The surface that this nanobody covers on its target, a bacterial DUF86 domain-containing protein, is built from helices and an adjoining loop. Exposed tyrosines and other nonpolar side chains lie there among charged residues, most of them acidic. All structures and binding effects described here are computed, not measured, and may be mistaken.

Target sequence: MSPEVVKKKLESITNYLNDLLPYKKITFDEFMQKHYEIERILELLVTTASDIVFHMISDKGEPSPASYKAAFLRAGELKIISKKLSESLALSAGLRNILVHEYEELDYKIVHKSIPSAIKDFTAFIKKLS

Starting nanobody: QWQLVESGGGLVQAGGSLRLSCTASGFLSSFNRAGWYRQTAGNEREWVALIKRSGSTLYADSVKGRFTISRDNAKNTVYLQMNSLKPEDTAVYYCTAGRRSPSGPYEKYWGQGTPVTVSS

Modelled complex:
């Protein structure tokens, strides 16, 4: 992955964060009105951030992790991101897995409550890697 | 291709009841979610109720205890039983259904709407 591709992916995460910001304090009923859009933003944040993390682990000569969750945890071990941030992003990878593979099992209240922490964590991710 | 057709709307006195129906042109069981939204003039569409394929239900706070969503997969129909109706329930009611297959895109469909008027 070239430096230009990484820069474009960081820019995409910034744009997804800007799209998510208006929903930071919405009520659950308002969330249910917009939940499809919010679910997609959350999925794109995790997928795009994990792509960058897979690249950075590979650049360090390390084996490719088997999952997005494992990639974020490994990024913390390798000090690409802080250990605290890696653990929080690993949780968001679990949510993305449900969104993509287990949509029937989605808990809307968990998704709604995740919005403030997603904004915080992906903002920290960009700041660390910019 | 995929169509959702609502019925059962009309004029009703406050305190009354209506049952809305939403019939799908295909297999309703192929959808992860079905639900109801409503819209008053000049406002955004608001969520009312949702039913998962599993049978789990969720309701907006403004309708809890008064409205019941249910599903009959054999008839490809979703119902909204509306009891203890209030003038503020006056709206156009829209049925929706959505699904996401493991490797497919998210699909969301809306009905044409059925108007409900609750007079005082």
């Amino acid at each position: 992955m070239s430096p230009e591709v990484v820069k474009k992916k960081l820019e995409s995460i910034t744009n997804y964060l800007n799209d998510l910001l208006p929903y930071k304090k919405i009520t659950f009923d308002e969330f249910m009105q917009k939940h499809y859009e919010i679910e997609r933003i959350l999925e794109l944040l995790v997928t795009t951030a994990s792509d960058i993390v897979f690249h950075m682990i590979s650049d360090k000569g390390e084996p490719s992790p088997a999952s997005y969750k494992a990639a974020f945890l490994r990024a913390g071990e390798l000090k690409i991101i802080s250990k605290k941030l890696s653990e929080s992003l690993a949780l968001s990878a679990g949510l993305r897995n449900i969104l993509v593979h287990e949509y029937e099992e989605l808990d809307y209240k968990i998704v709604h409550k995740s919005i403030p922490s997603a904004i915080k964590d992906f903002t920290a991710f960009i700041k660390k890697l910019s | 291709q995929w169509q959702l057709v609502e019925s059962g709307g009309g004029l009703v006195q406050a305190g009354g009841s209506l049952r809305l129906s939403c019939t799908a042109s295909g297999f309703l069981s192929s959808f992860n979610r079905a639900g109801w939204y409503r819209q008053t003039a000049g406002n955004e569409r608001e969520w009312v109720a949702l039913i998962k394929r599993s049978g789990s239900t969720l309701y907006a706070d403004s309708v809890k205890g008064r409205f019941t969503i249910s599903r009959d997969n054999a008839k490809n129909t979703v119902y909204l039983q509306m009891n203890s109706l209030k003038p503020e329930d006056t709206a156009v009611y829209y049925c929706t259904a959505g699904r996401r297959s493991p490797s497919g895109p998210y699909e969301k469909y809306w009905g044409q709407g059925t108007p409900v008027t609750v007079s005082s």

Residues are numbered sequentially along each chain, without an antibody scheme. At the start, the nanobody's framework meets target F28, D29, M32 and Q33. Its CDR1 and CDR2 loops face target Y103, E104 and Y108, while CDR3 reaches target Y36, E43 and V100. Each round mutates the incumbent, the best nanobody so far.

## Round 1: N32->R, L50->D, K52->M, K108->Y

Binder N32 touches target Y103 and E104, binder L50 and K52 lie against target Y108, and binder K108 rests on target Y36. With all four replaced, predicted binding is far weaker. No reliable complex emerges. Burying an aspartate at position 50 could be costly, but its effect cannot be separated from the others.

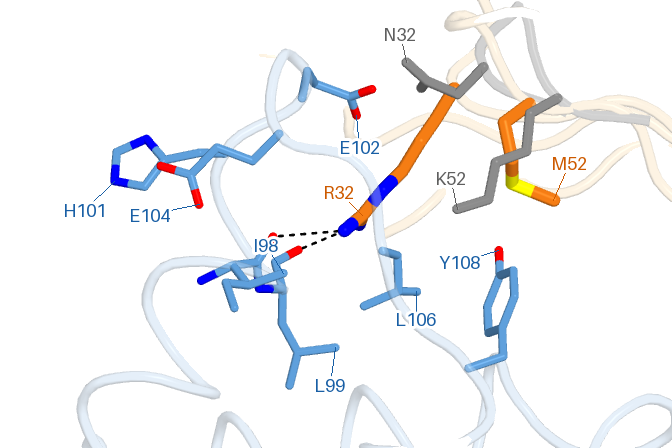
N32->R and K52->M near target E104, L106 and Y108, with old side chains gray, new ones orange and target residues blue. These views use one predicted model apiece and draw its polar contacts as dashes; the text follows the consensus of the predictions, so the two can differ.

## Round 2: Y106->R

In CDR3, Y106 hydrogen-bonds to target Y36 and also leans on target Y103. Arginine comes out ahead in the prediction and joins the incumbent. It forms salt bridges with target E39 and E43 and lies along target R40, suggesting that a long, positive side chain suits this acidic stretch of helix.

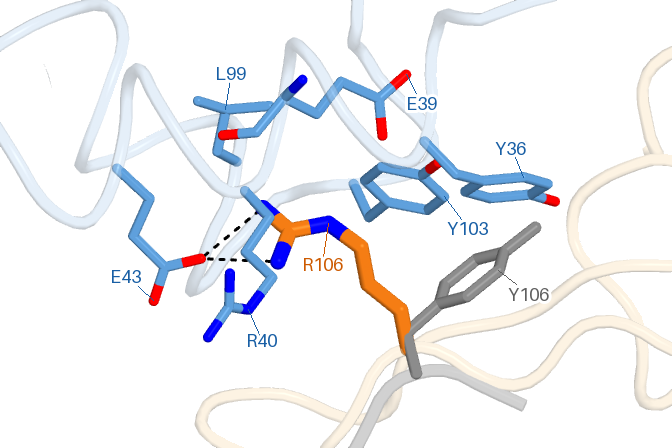
Y106->R with target Y36, E39, R40 and E43.

## Round 3: L58->Y

L58 in CDR2 only grazes target Y108. Tyrosine is predicted to impair binding and is dropped. Its ring meets target F28 and Y108, but binder R53 loses its salt bridge to target E104, which may outweigh the added packing.

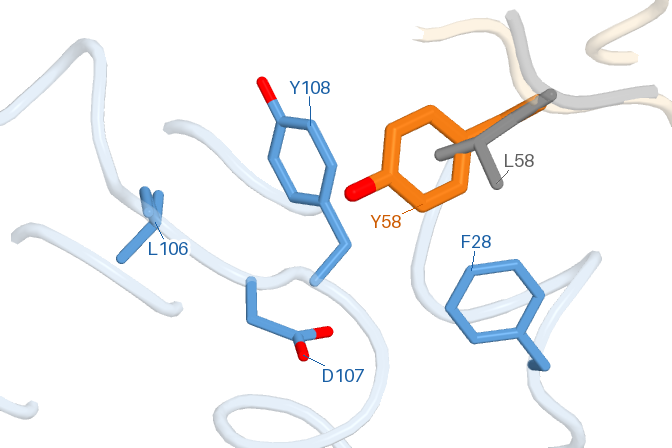
L58->Y beside target F28 and Y108.

## Round 4: N32->K

In CDR1, N32 rests on target Y103 and hydrogen-bonds to target E104. The lysine variant is less likely to bind, by the model. It makes a salt bridge to target E104 but leaves target Y103, so the compact amide may fit better.

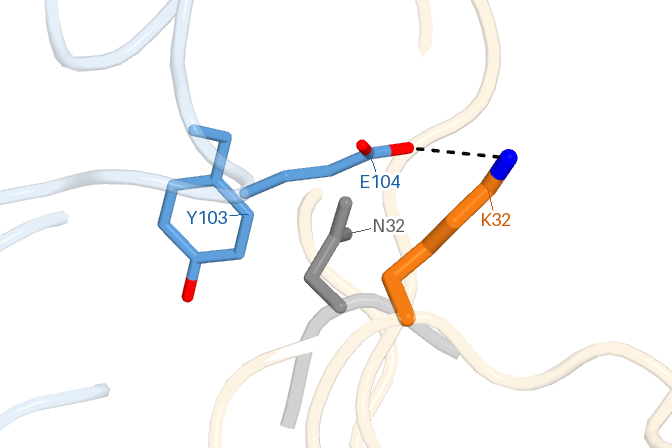
N32->K with target Y103 and E104.

## Round 5: G98->S

G98 in CDR3 makes marginal contact with target Y36. Predicted binding is weaker with serine. The new hydroxyl hydrogen-bonds to that tyrosine, yet binder N32 and R53 lose polar contacts with target E104. A local gain seems to be paid for elsewhere.

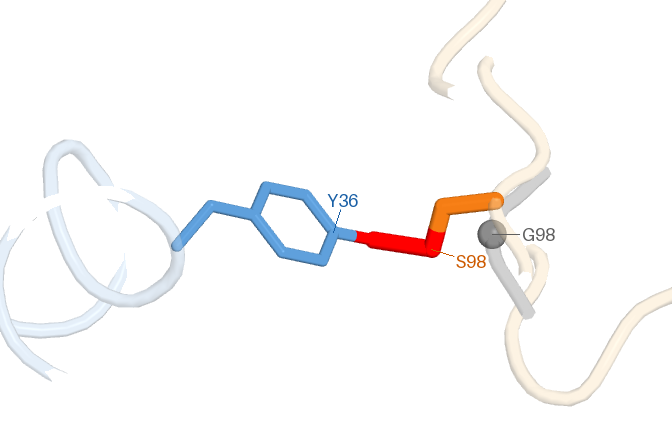
G98->S next to target Y36.

## Round 6: K108->R

K108 in CDR3 lies against target Y36. With arginine, predicted binding is stronger, and the mutation is kept. The partner is unchanged, though the flat guanidinium group may sit better on an aromatic ring. Binder R45 also gains a backbone hydrogen bond to target Q33.

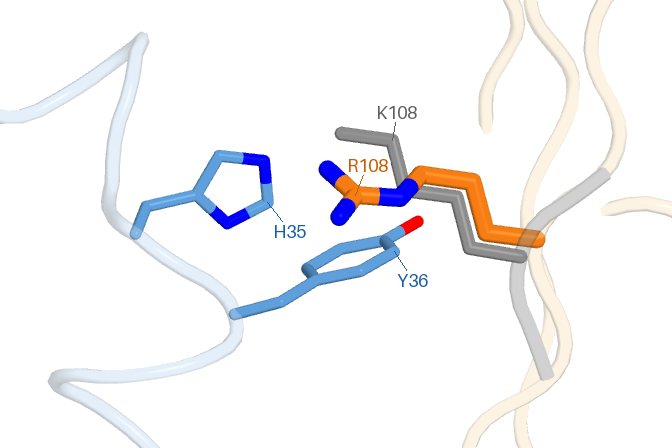
K108->R beside target H35 and Y36.

## Round 7: K52->L

K52 in CDR2 donates a hydrogen bond to the backbone of target L106. Leucine comes out behind in the prediction. It contacts target E105 and Y108 but cannot make that bond, and binder R33 loses its hold on target Y103. The new packing apparently falls short of compensating.

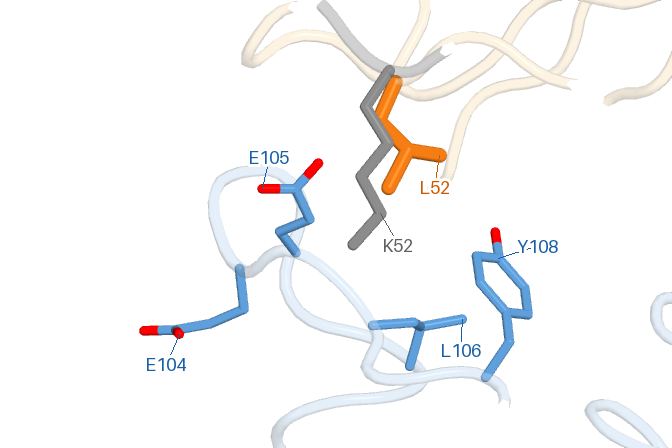
K52->L with target E105, L106 and Y108.

## Round 8: K52->L, L58->A, G98->S, S101->T

Binder K52 and L58 contact target L106 and Y108 respectively, while binder G98 and S101 brush target Y36 and V100. By the model, the combination is far less likely to bind. It has no dependable placement to interpret, although K52->L and G98->S have each been unfavorable alone.

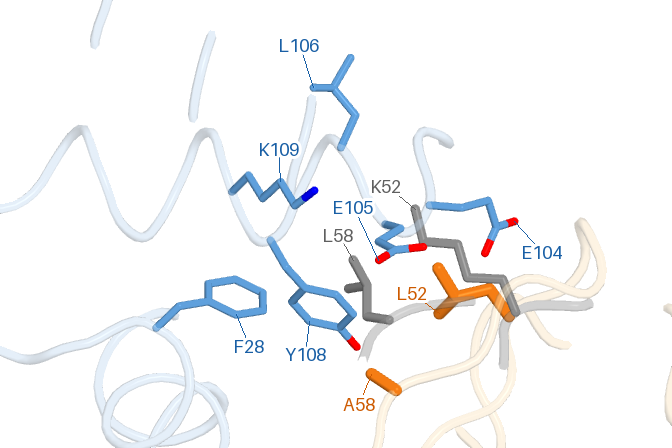
K52->L and L58->A near target F28, L106 and Y108.

## Round 9: N32->Y

Binder N32 still touches target Y103 and hydrogen-bonds to target E104. Tyrosine makes predicted binding weaker. The ring lies against both residues without the hydrogen bond. As with lysine, a larger side chain seems a poor substitute.

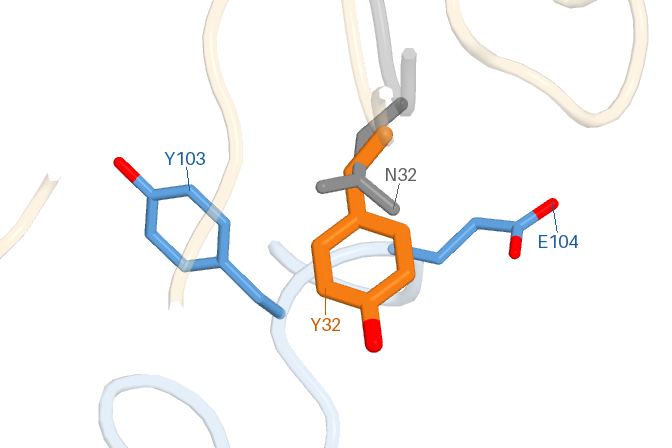
N32->Y beside target Y103 and E104.

## Round 10: P102->G

P102 in CDR3 skims target V100 and H101. Predicted binding is essentially unchanged, and the incumbent stays. Glycine remains just within reach of target V100, while binder S103 loses its hydrogen bonds to both residues, which suggests that they contribute little.

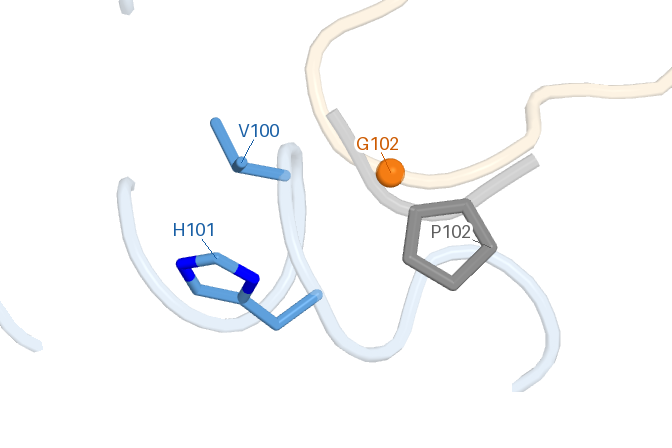
P102->G with target V100 and H101.

## Round 11: G98->S

Binder G98, lightly touching target Y36, again becomes serine, now with binder R108 present. The variant comes out behind in the prediction. This time serine merely grazes target Y103, so its hydroxyl may give up water without finding a good partner.

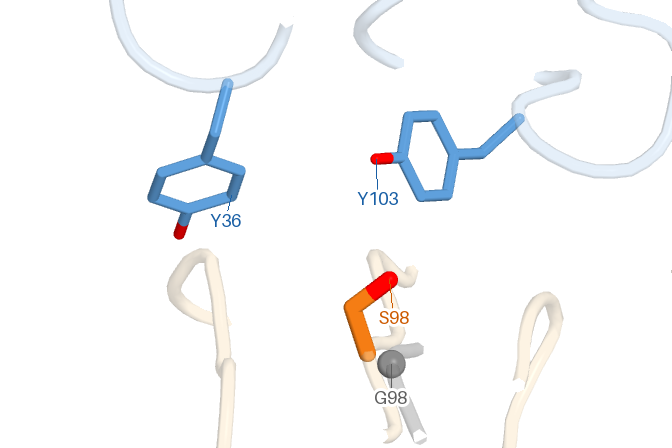
G98->S near target Y36 and Y103.

## Round 12: R53->A, R100->Y, R106->E, R108->A

Binder R53 and R108 rest on target E104 and Y36. Binder R100 and R106 both pair with target E43, the latter also with target E39. Replacing these arginines is predicted to impair binding severely. The model finds no convincing arrangement, plausibly because positive charge is stripped away and a glutamate is set opposite an acidic patch.

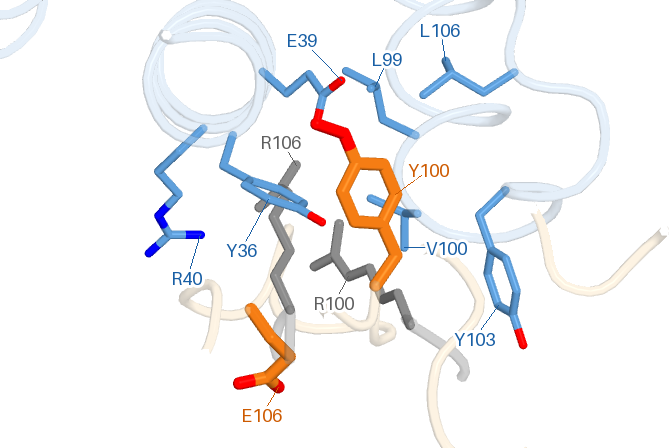
R100->Y and R106->E near target Y36, E39, R40 and Y103.

## Round 13: R106->Y

Binder R106, salt-bridged to target E39 and E43, reverts to tyrosine. Predicted binding is weaker. The ring returns to target Y36 and Y103 and the charge pairing disappears, supporting the interpretation of round 2.

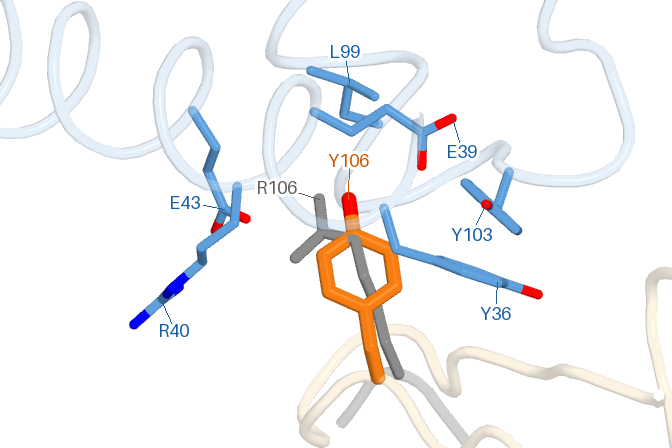
R106->Y with target Y36, E39, E43 and Y103.

## Round 14: R100->V

R100 in CDR3 pairs with target E43, hydrogen-bonds to the backbone of target L99 and lies on target Y103. Valine comes out far behind in the prediction. Only the tyrosine contact survives, so arginine's reach and polar tip probably supply most of its value.

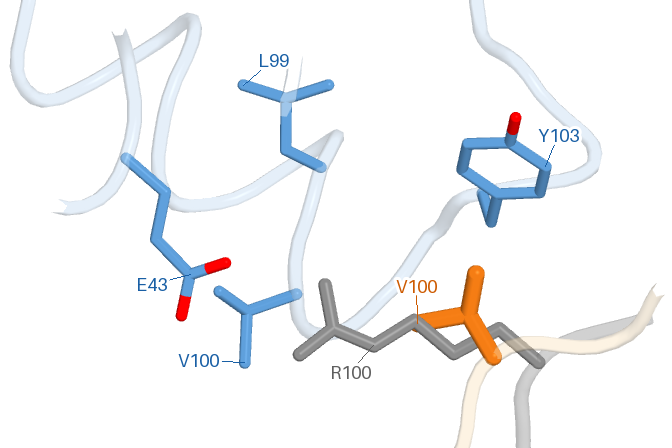
R100->V beside target E43, L99 and Y103.

## Round 15: R33->K, S54->D, R100->K, R106->K

Binder R33 hydrogen-bonds to target Y103 and Y108, binder S54 brushes target E104, and binder R100 and R106 engage the helix glutamates. The mutant is less likely to bind, by the model. Binder K33 bonds to target H35, Y36 and Y108, and binder D54 has no stable partner. Binder K106 retains target E39, but no lysine pairs with target E43. Charge alone may not replace arginine's geometry, though the added aspartate could share the blame.

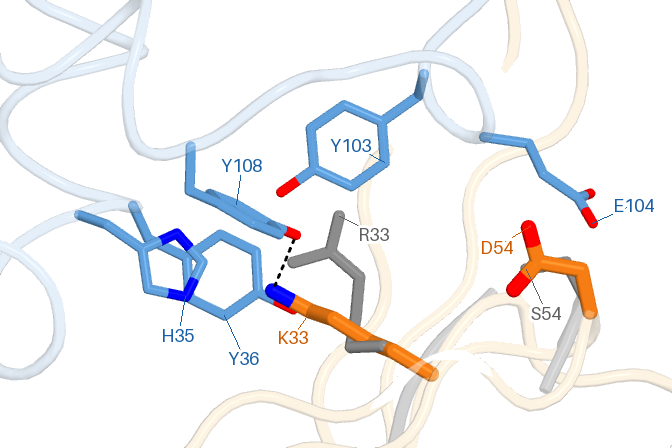
R33->K and S54->D with target H35, Y36, E104 and Y108.

## Round 16: K52->L, L58->Y, G98->I, P105->I

Binder K52 bonds to the backbone of target L106, binder L58 touches target Y108, and binder G98 grazes target Y36. Binder P105 has no lasting contact. Together the mutations are predicted to improve binding, and all are carried forward.

Binder L52 now sits against target L106 and Y108. Binder Y58 covers target F28, M32 and Y108, hydrogen-bonding to the backbone of the last. Binder I98 meets target Y36, while binder I105 remains unengaged. K52->L and L58->Y each lost alone, so they may cooperate in a continuous nonpolar patch, but the isoleucines could also account for the gain.

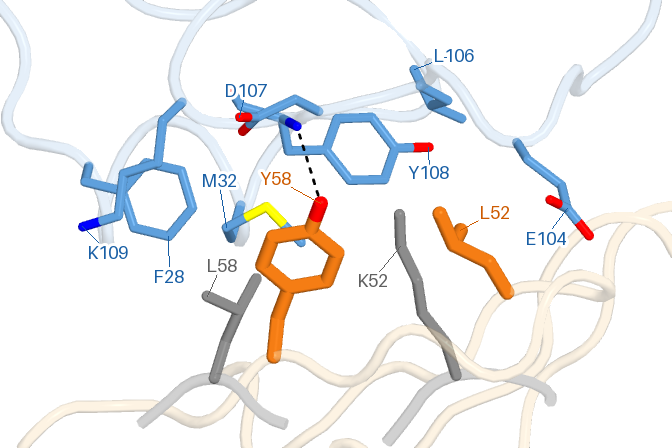
L58->Y and K52->L with target F28, M32, L106 and Y108.

## Round 17: R53->N, Y58->L, R100->M, R106->Y

Binder R53 skims target E102, and binder Y58 spans target F28, M32 and Y108. Binder R100 pairs with target E43, while binder R106 now rests on target Y36. Predicted binding is far weaker after these replacements. No trustworthy structure results, but losing the salt bridge from position 100 is a likely contributor, given round 14.

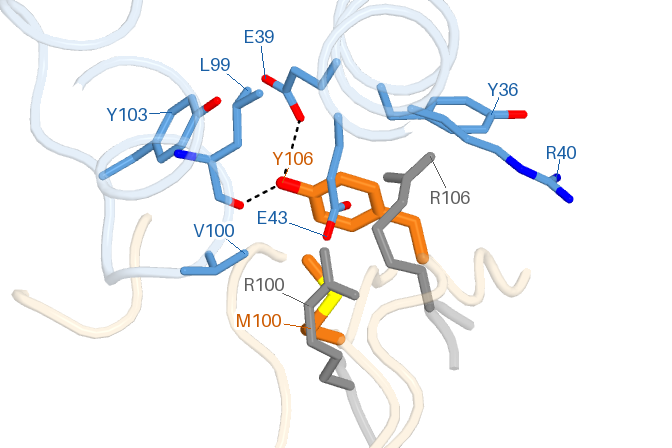
R106->Y and R100->M near target Y36, E39 and E43.

## What the target favors

The best design comes from round 16 and is far ahead of the start in the prediction. It carries K52->L, L58->Y, G98->I, P105->I, Y106->R and K108->R.

Final nanobody: QWQLVESGGGLVQAGGSLRLSCTASGFLSSFNRAGWYRQTAGNEREWVALILRSGSTYYADSVKGRFTISRDNAKNTVYLQMNSLKPEDTAVYYCTAIRRSPSGIRERYWGQGTPVTVSS

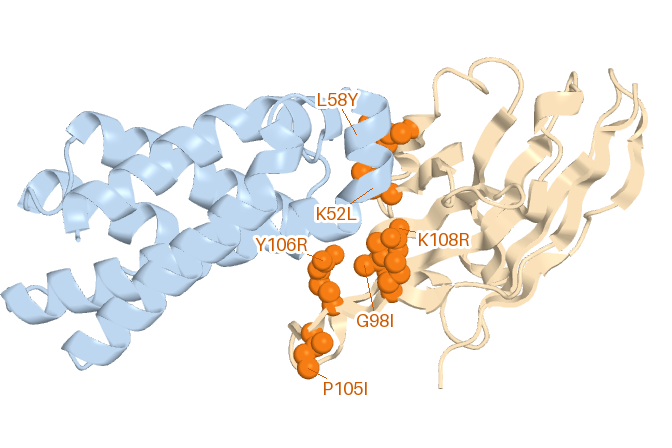
The final complex, with the target pale blue, the binder pale orange and side chains that differ from the start as orange spheres.

The predictions favor arginines in CDR3. Binder R100, paired with target E43, has the clearest support. Arginine also beats tyrosine at binder position 106 and lysine at 108. Both finish against target Y36, while binder R33 pairs with target E39 and E102.

Beside this charged region, the model favors nonpolar packing. Binder W47, L50, L52 and Y58 together cover target F28, M32, L106 and Y108, and binder I98 meets target Y36. The mutations at 52, 58, 98 and 105 are supported only as a set.

The predictions argue against lysine or tyrosine in place of the small binder N32, against serine at position 98, and most strongly against exchanging binder R100 for an uncharged side chain.